Student: The target is a ferroxidase from Bilateria, possibly just one domain: MGGVFTGTAHCCVRCVRYHDPVVVDVTPREPLSPATYEAVCEETLESLCSALEELLETAASQPGVDVELSNGVLTVKLGEAGTYVINKQSPNQQIWLSSPVSGPKRYDFVDDGWVYRRDGLQLHELLSRELSQLLGTSVDLSSCSHTGS

The starting design is a 64-residue minibinder: NNEEELEEMLEKANEWMEMMSELIEQLKKADKKDYEEIKMLMKIIFLFYKNLMESIRKYLRKQQ

How does it sit?

Tutor: Two binder helices lie across the target's strands. On the first, K12, E15, W16 and M19 gather around target P104, while M19, E22 and L23 cover target W96. Binder E18 forms a salt bridge with target R106, and Q26 hydrogen-bonds to target Q89. From the second helix, L41 meets target V73 and N87, I44 meets V85, and F48 meets S98. All structures and outcomes here are computed predictions, not laboratory measurements. Each trial is compared with the best design so far, the reference.

Student: Binder L23 rests against target W96. What is the expected effect of L23->F?

Tutor: It is expected to diminish binding, so the starting design remains the reference. The phenylalanine keeps W96 and also reaches target Q89, so the contacts don't explain the loss.

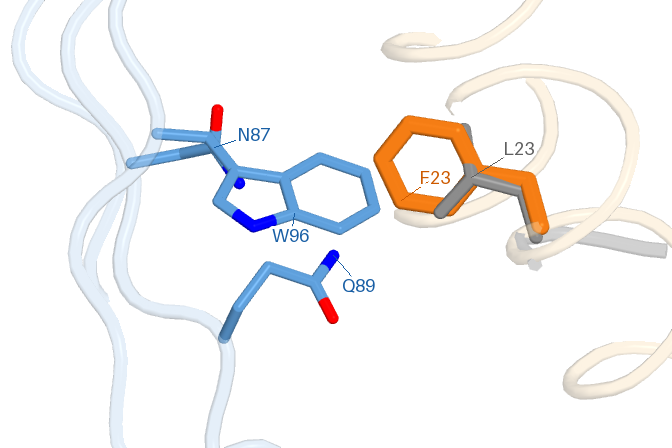
L23->F beside target N87, Q89 and W96, with the old side chain gray, the new one orange and target residues blue. Dashes in these pictures mark polar contacts in a single prediction; a bond that most other predictions lack is treated as absent in the text.

Student: Binder W16 lies over target S98, G103 and P104. Up, down or flat for W16->Y?

Tutor: Up, in the prediction, and Y16 enters the reference. The tyrosine keeps only P104, but the binder shifts: its I45 reaches P104, F48 reaches target P100, and E15 moves to target Y116. A smaller ring may let the helices settle more comfortably.

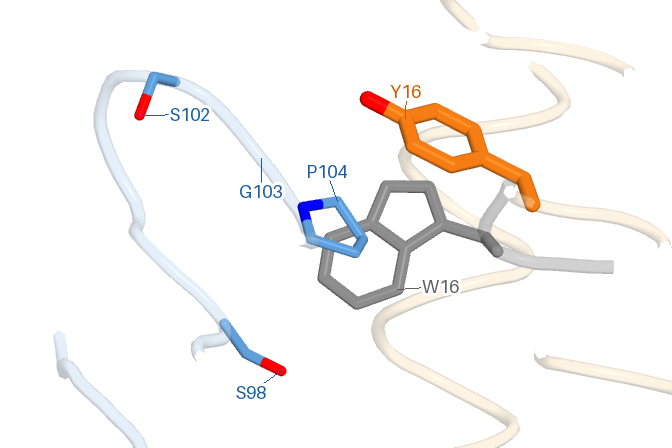
W16->Y with target S98, S102, G103 and P104.

Student: If the binder carried L23->R, replacing that leucine on target W96, would it bind more strongly?

Tutor: No, predicted binding stays about the same, and the reference stands. Arginine still lies against W96 and hydrogen-bonds to target N87, Q89 and the K88 backbone. However, the pose shifts, and binder E11 and E15 lose target R118 and Y116, respectively. The gains and losses may cancel.

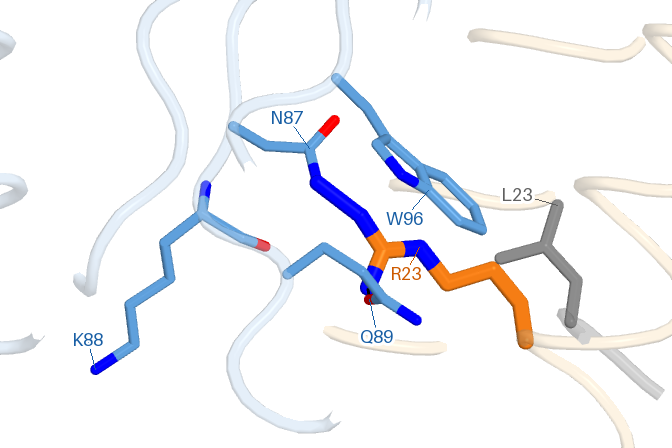
L23->R with target N87, K88, Q89 and W96.

Student: Binder K12 grazes target R118, and Q26 hydrogen-bonds to target Q89. What should I expect from K12->E with Q26->G?

Tutor: Much weaker predicted binding, so neither is kept. The model cannot place this variant with confidence, leaving no new contacts to interpret. Glycine removes the bonding side chain and tends to destabilize helices, while K12->E reverses a charge. Either could be responsible.

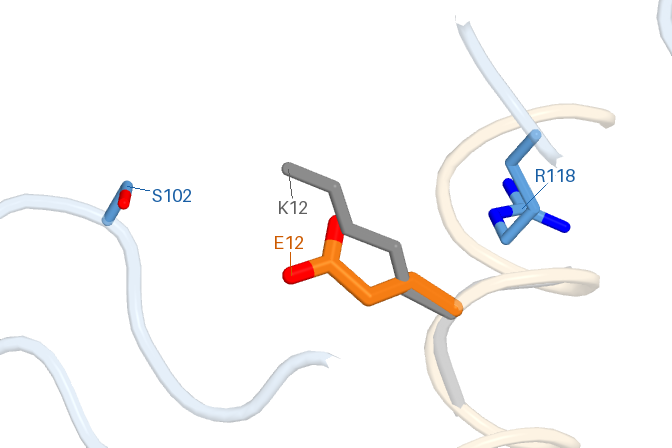
K12->E near target S102 and R118, with the variant laid onto the earlier design's pose.

Student: Binder E18 pairs with target R106, and I44 sits against target S98. Which way does binding go with E18->S and I44->V?

Tutor: Down, as modelled, and both are dropped. Serine hydrogen-bonds to R106 but lacks the charge for a salt bridge, and the shorter valine only brushes S98. Both contacts look weaker, though their shares cannot be separated.

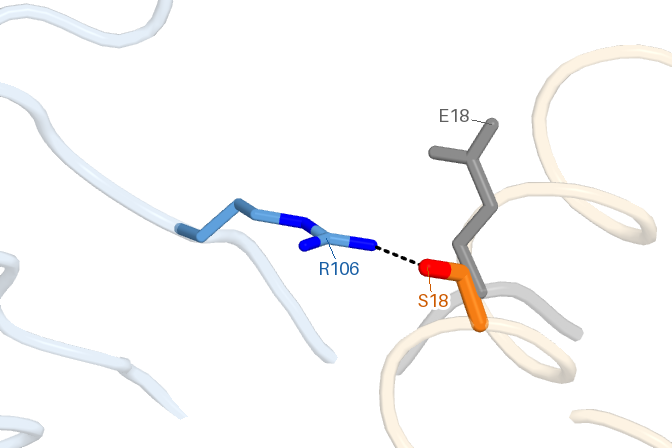
E18->S with target R106.

Student: Binder F48 covers target P100, G103 and P104. Would F48->L strengthen binding?

Tutor: No, it is predicted to weaken it, so F48 stays. Leucine gives up all three contacts and hardly reaches target S98, while the shifted binder loses its links to target Y116 and R118. A broad ring probably suits this proline and glycine surface better than a branched chain.

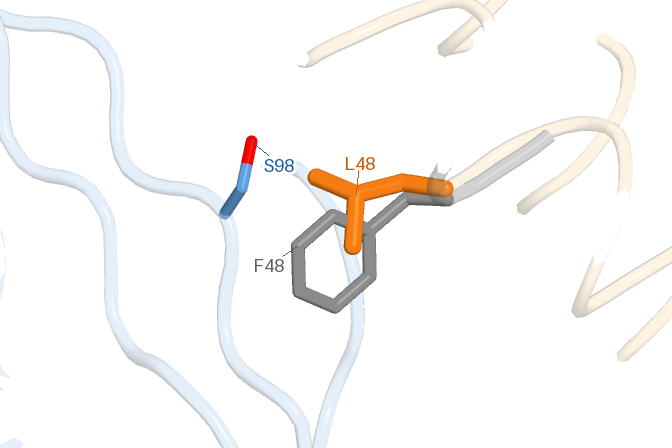
F48->L near target S98, with the old binder laid onto the new pose.

Student: Binder E15 has salt bridges to target R106 and R118 and a hydrogen bond to Y116. What is expected from E15->L together with F48->L, which again removes the ring by P104?

Tutor: Diminished binding is expected, and the reference holds. L15 touches target P104 but cannot make those polar bonds, L48 skims target V85 and S98, and binder E18 loses its salt bridge as the pose moves. Since F48->L is unfavorable alone, the cost of E15->L is unclear.

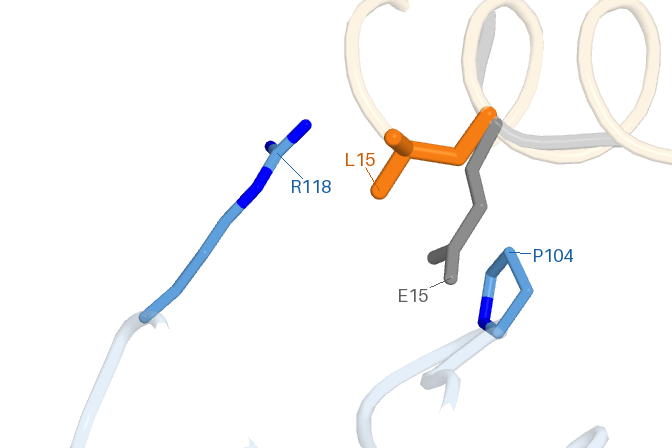
E15->L with target P104 and R118, with the old binder laid onto the new pose.

Student: Take that same E15, between the target arginines, and L23 on target W96. Up, down or flat for E15->Y with L23->Y?

Tutor: The prediction is down, so neither carries forward. Y15 lies along target P104, K105 and R106, hydrogen-bonding to R106. Y23 keeps W96 and bonds to target N87 and Q89. But the salt bridges at position 15 vanish, and binder F48 slides off target P100 and G103. Those losses may outweigh the new bonds.

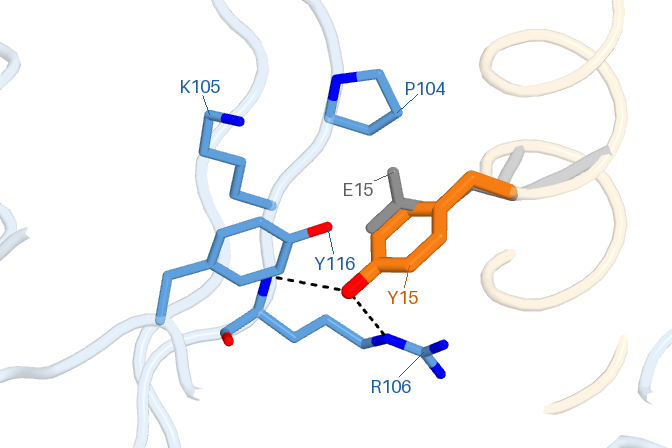
E15->Y with target P104, K105, R106 and Y116, with the old binder laid onto the new pose.

Student: Would binding get stronger with F48->G, in place of the ring over target P100, G103 and P104?

Tutor: No, predicted binding weakens greatly, and the reference is unchanged. Glycine makes no lasting target contact, and the binder shifts. The loss exceeds leucine's, which suggests that bulk matters here, though glycine may also loosen the helix.

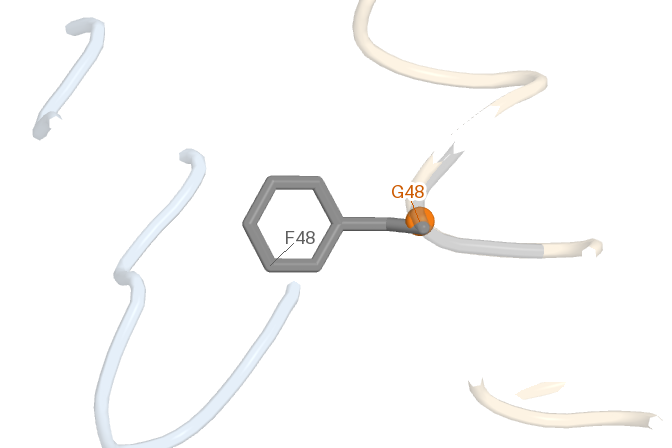
F48->G, with the old binder laid onto the new pose and no target residue close enough to draw.

Student: Binder I44 touches target S98, and F48 has the same three partners. What is the expected effect of I44->L with F48->Y?

Tutor: They are expected to enhance binding, and both join Y16 in the reference. L44 keeps S98 and adds target V85. Y48 stays over G103 and P104 and hydrogen-bonds to the target's S99 backbone. Better nonpolar contact and a ring with a hydroxyl are both plausible benefits, but neither substitution is tested alone.

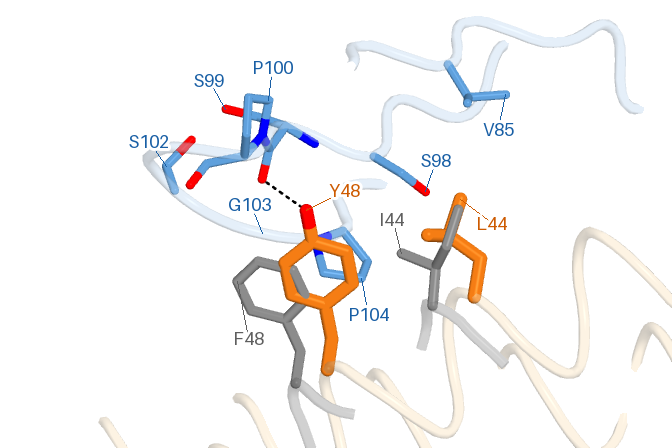
F48->Y and I44->L with target V85, S98, S99, P100, S102, G103 and P104.

Student: Binder I45 now nestles against target W96 and P104. Which direction for I45->P?

Tutor: Sharply down in the model, so I45 stays. Proline loses both partners, only grazes target S98, and the pose changes. Lacking a backbone NH for helical hydrogen bonding, it probably distorts the second helix as well.

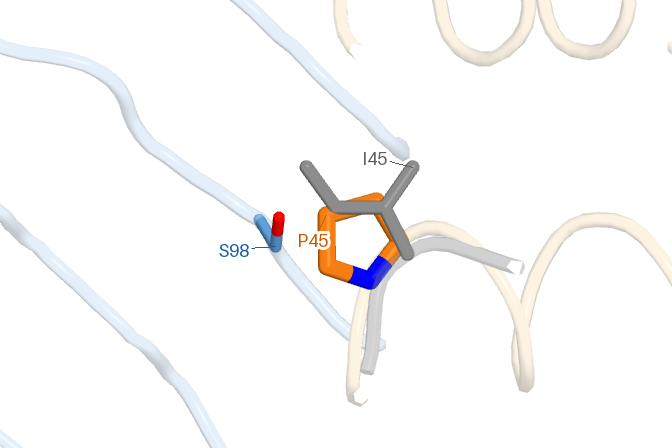
I45->P near target S98, with the old binder laid onto the new pose.

Student: Binder L23 still contacts target W96, while I38 has no consistent target partner. Would L23->F with I38->K bind more strongly?

Tutor: No, far more weakly by prediction, and the pair is discarded. F23 touches W96 and target Q89, K38 finds no steady partner, and the shift pulls binder E15 off target Y116. Lysine might disturb packing between the binder's own helices, but this trial doesn't isolate it.

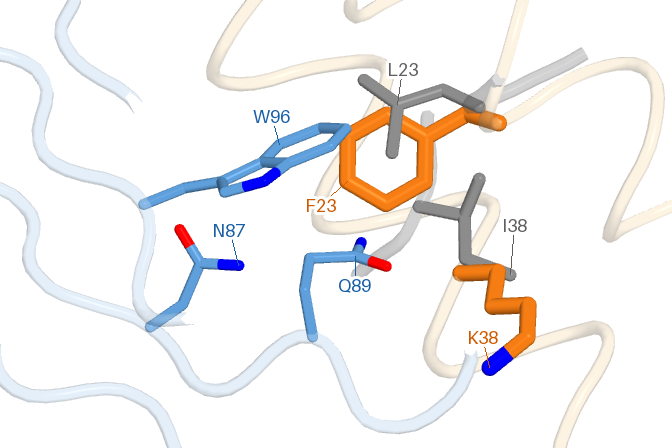
L23->F and I38->K with target N87, Q89 and W96.

Student: Binder E22 touches target W96, hydrogen-bonds to N92 and forms a salt bridge with R106. L44 meets target V85 and S98. What is expected of E22->V with L44->M?

Tutor: Binding is expected to diminish, leaving the reference as it is. Methionine keeps both of leucine's partners, whereas valine keeps only W96, and binder Q26 loses target P91. The missing polar bonds are the likelier cause, although methionine could contribute.

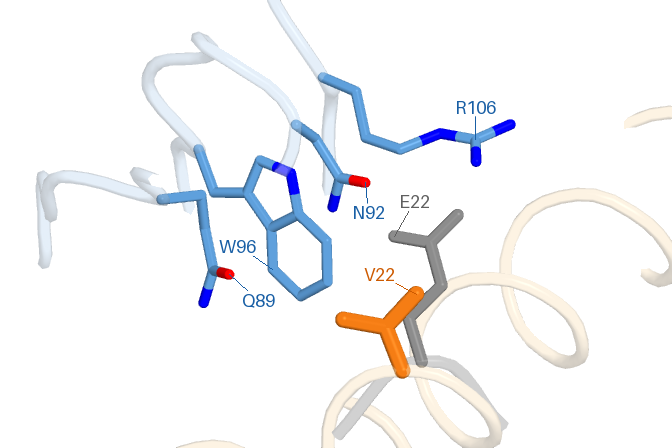
E22->V with target Q89, N92, W96 and R106.

Student: Binder M40 makes no regular contact with the target. Up, down or flat for M40->T?

Tutor: Flat, as computed, so M40 is retained. Threonine makes no regular contact either, and neighboring L41 simply trades target N87 for W96. In this pose, position 40 seems to matter little.

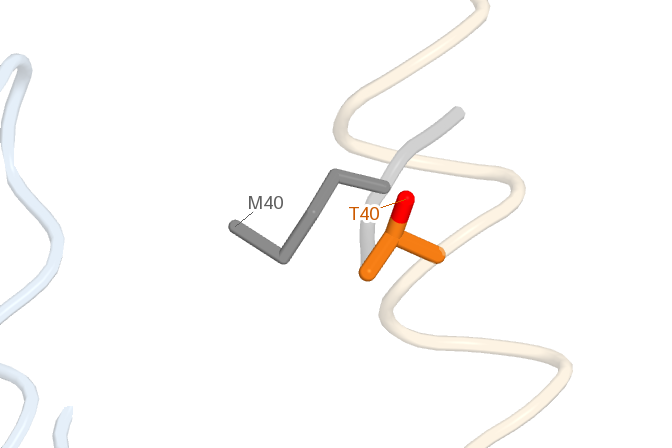
M40->T, with no target residue close enough to draw.

Student: If L23->S replaced the leucine against target W96, would binding strengthen?

Tutor: No, it is predicted to weaken greatly, and the reference stands. Serine scarcely reaches W96. Since arginine is tolerated in an earlier reference, the problem is probably too short a side chain rather than polarity alone.

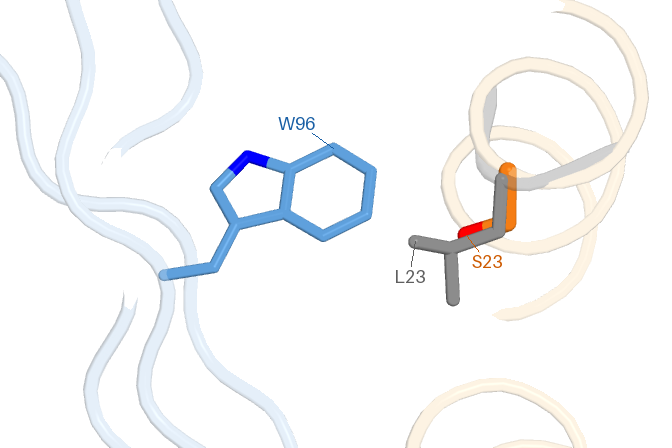
L23->S with target W96, with the old binder laid onto the new pose.

Student: Binder L23 leans on target W96, and M42 has no stable target contact. What is the expected effect of L23->F with M42->R?

Tutor: Enhanced binding is expected, and this becomes the reference. F23 stays on W96, and R42 has no stable target partner. The pose shifts: binder Y16 gains a hydrogen bond to target S98, and K12 and E15 reach target P104, while E15 leaves Y116. The other trials with L23->F fare worse, so its effect may depend on its surroundings, or R42 may help indirectly. Neither can take the credit alone.

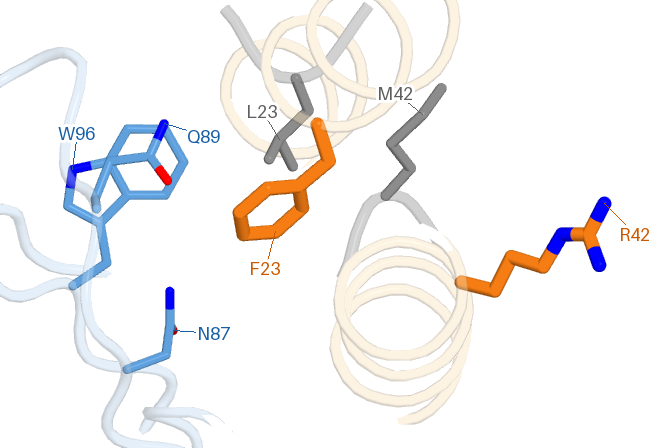
L23->F and M42->R with target N87, Q89 and W96.

Student: Which design is best overall?

Tutor: That one, carrying W16->Y, L23->F, M42->R, I44->L and F48->Y. Its modelled interface is confident, and its predicted binding is far better than the starting design's: NNEEELEEMLEKANEYMEMMSEFIEQLKKADKKDYEEIKMLRKLIFLYYKNLMESIRKYLRKQQ

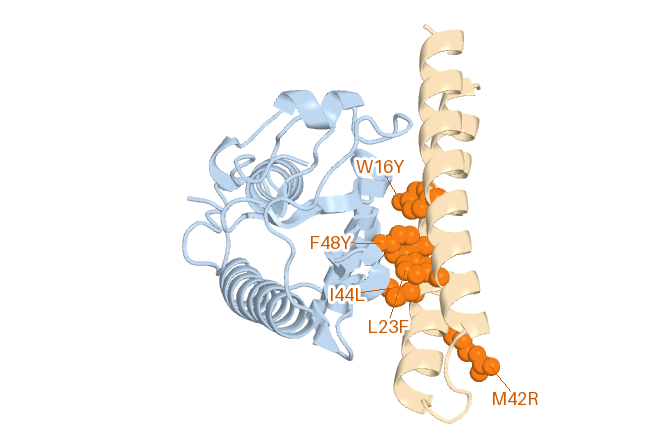
The whole final complex, with the target pale blue, the binder pale orange and side chains that differ from the start as orange spheres.

Student: What does this target want from a binder?

Tutor: The predictions favor covering target W96 and P104 and surrounding them with polar partners. On the binder's first helix, that means tyrosine at 16 by S98 and P104, methionine at 19 spanning W96 and P104, and a substantial side chain at 23 against W96. Glutamates at 15, 18 and 22 complement target R106, and Q26 bonds to Q89, though these are only changed in paired substitutions.

On the second helix, the predictions favor leucine at 44 and an aromatic ring at 48. In the final pose, L44 meets target V73 and N87, while Y48 lies on V85 and S98 and bonds to N87. Binder E36, M40, L47, N51 and K58 extend that interface.

They disfavor shrinking 23 or 48, putting proline at 45, and combinations that remove the acidic partners of R106. Extra hydrogen bonds alone do not ensure better predicted binding, because one substitution can move the whole binder.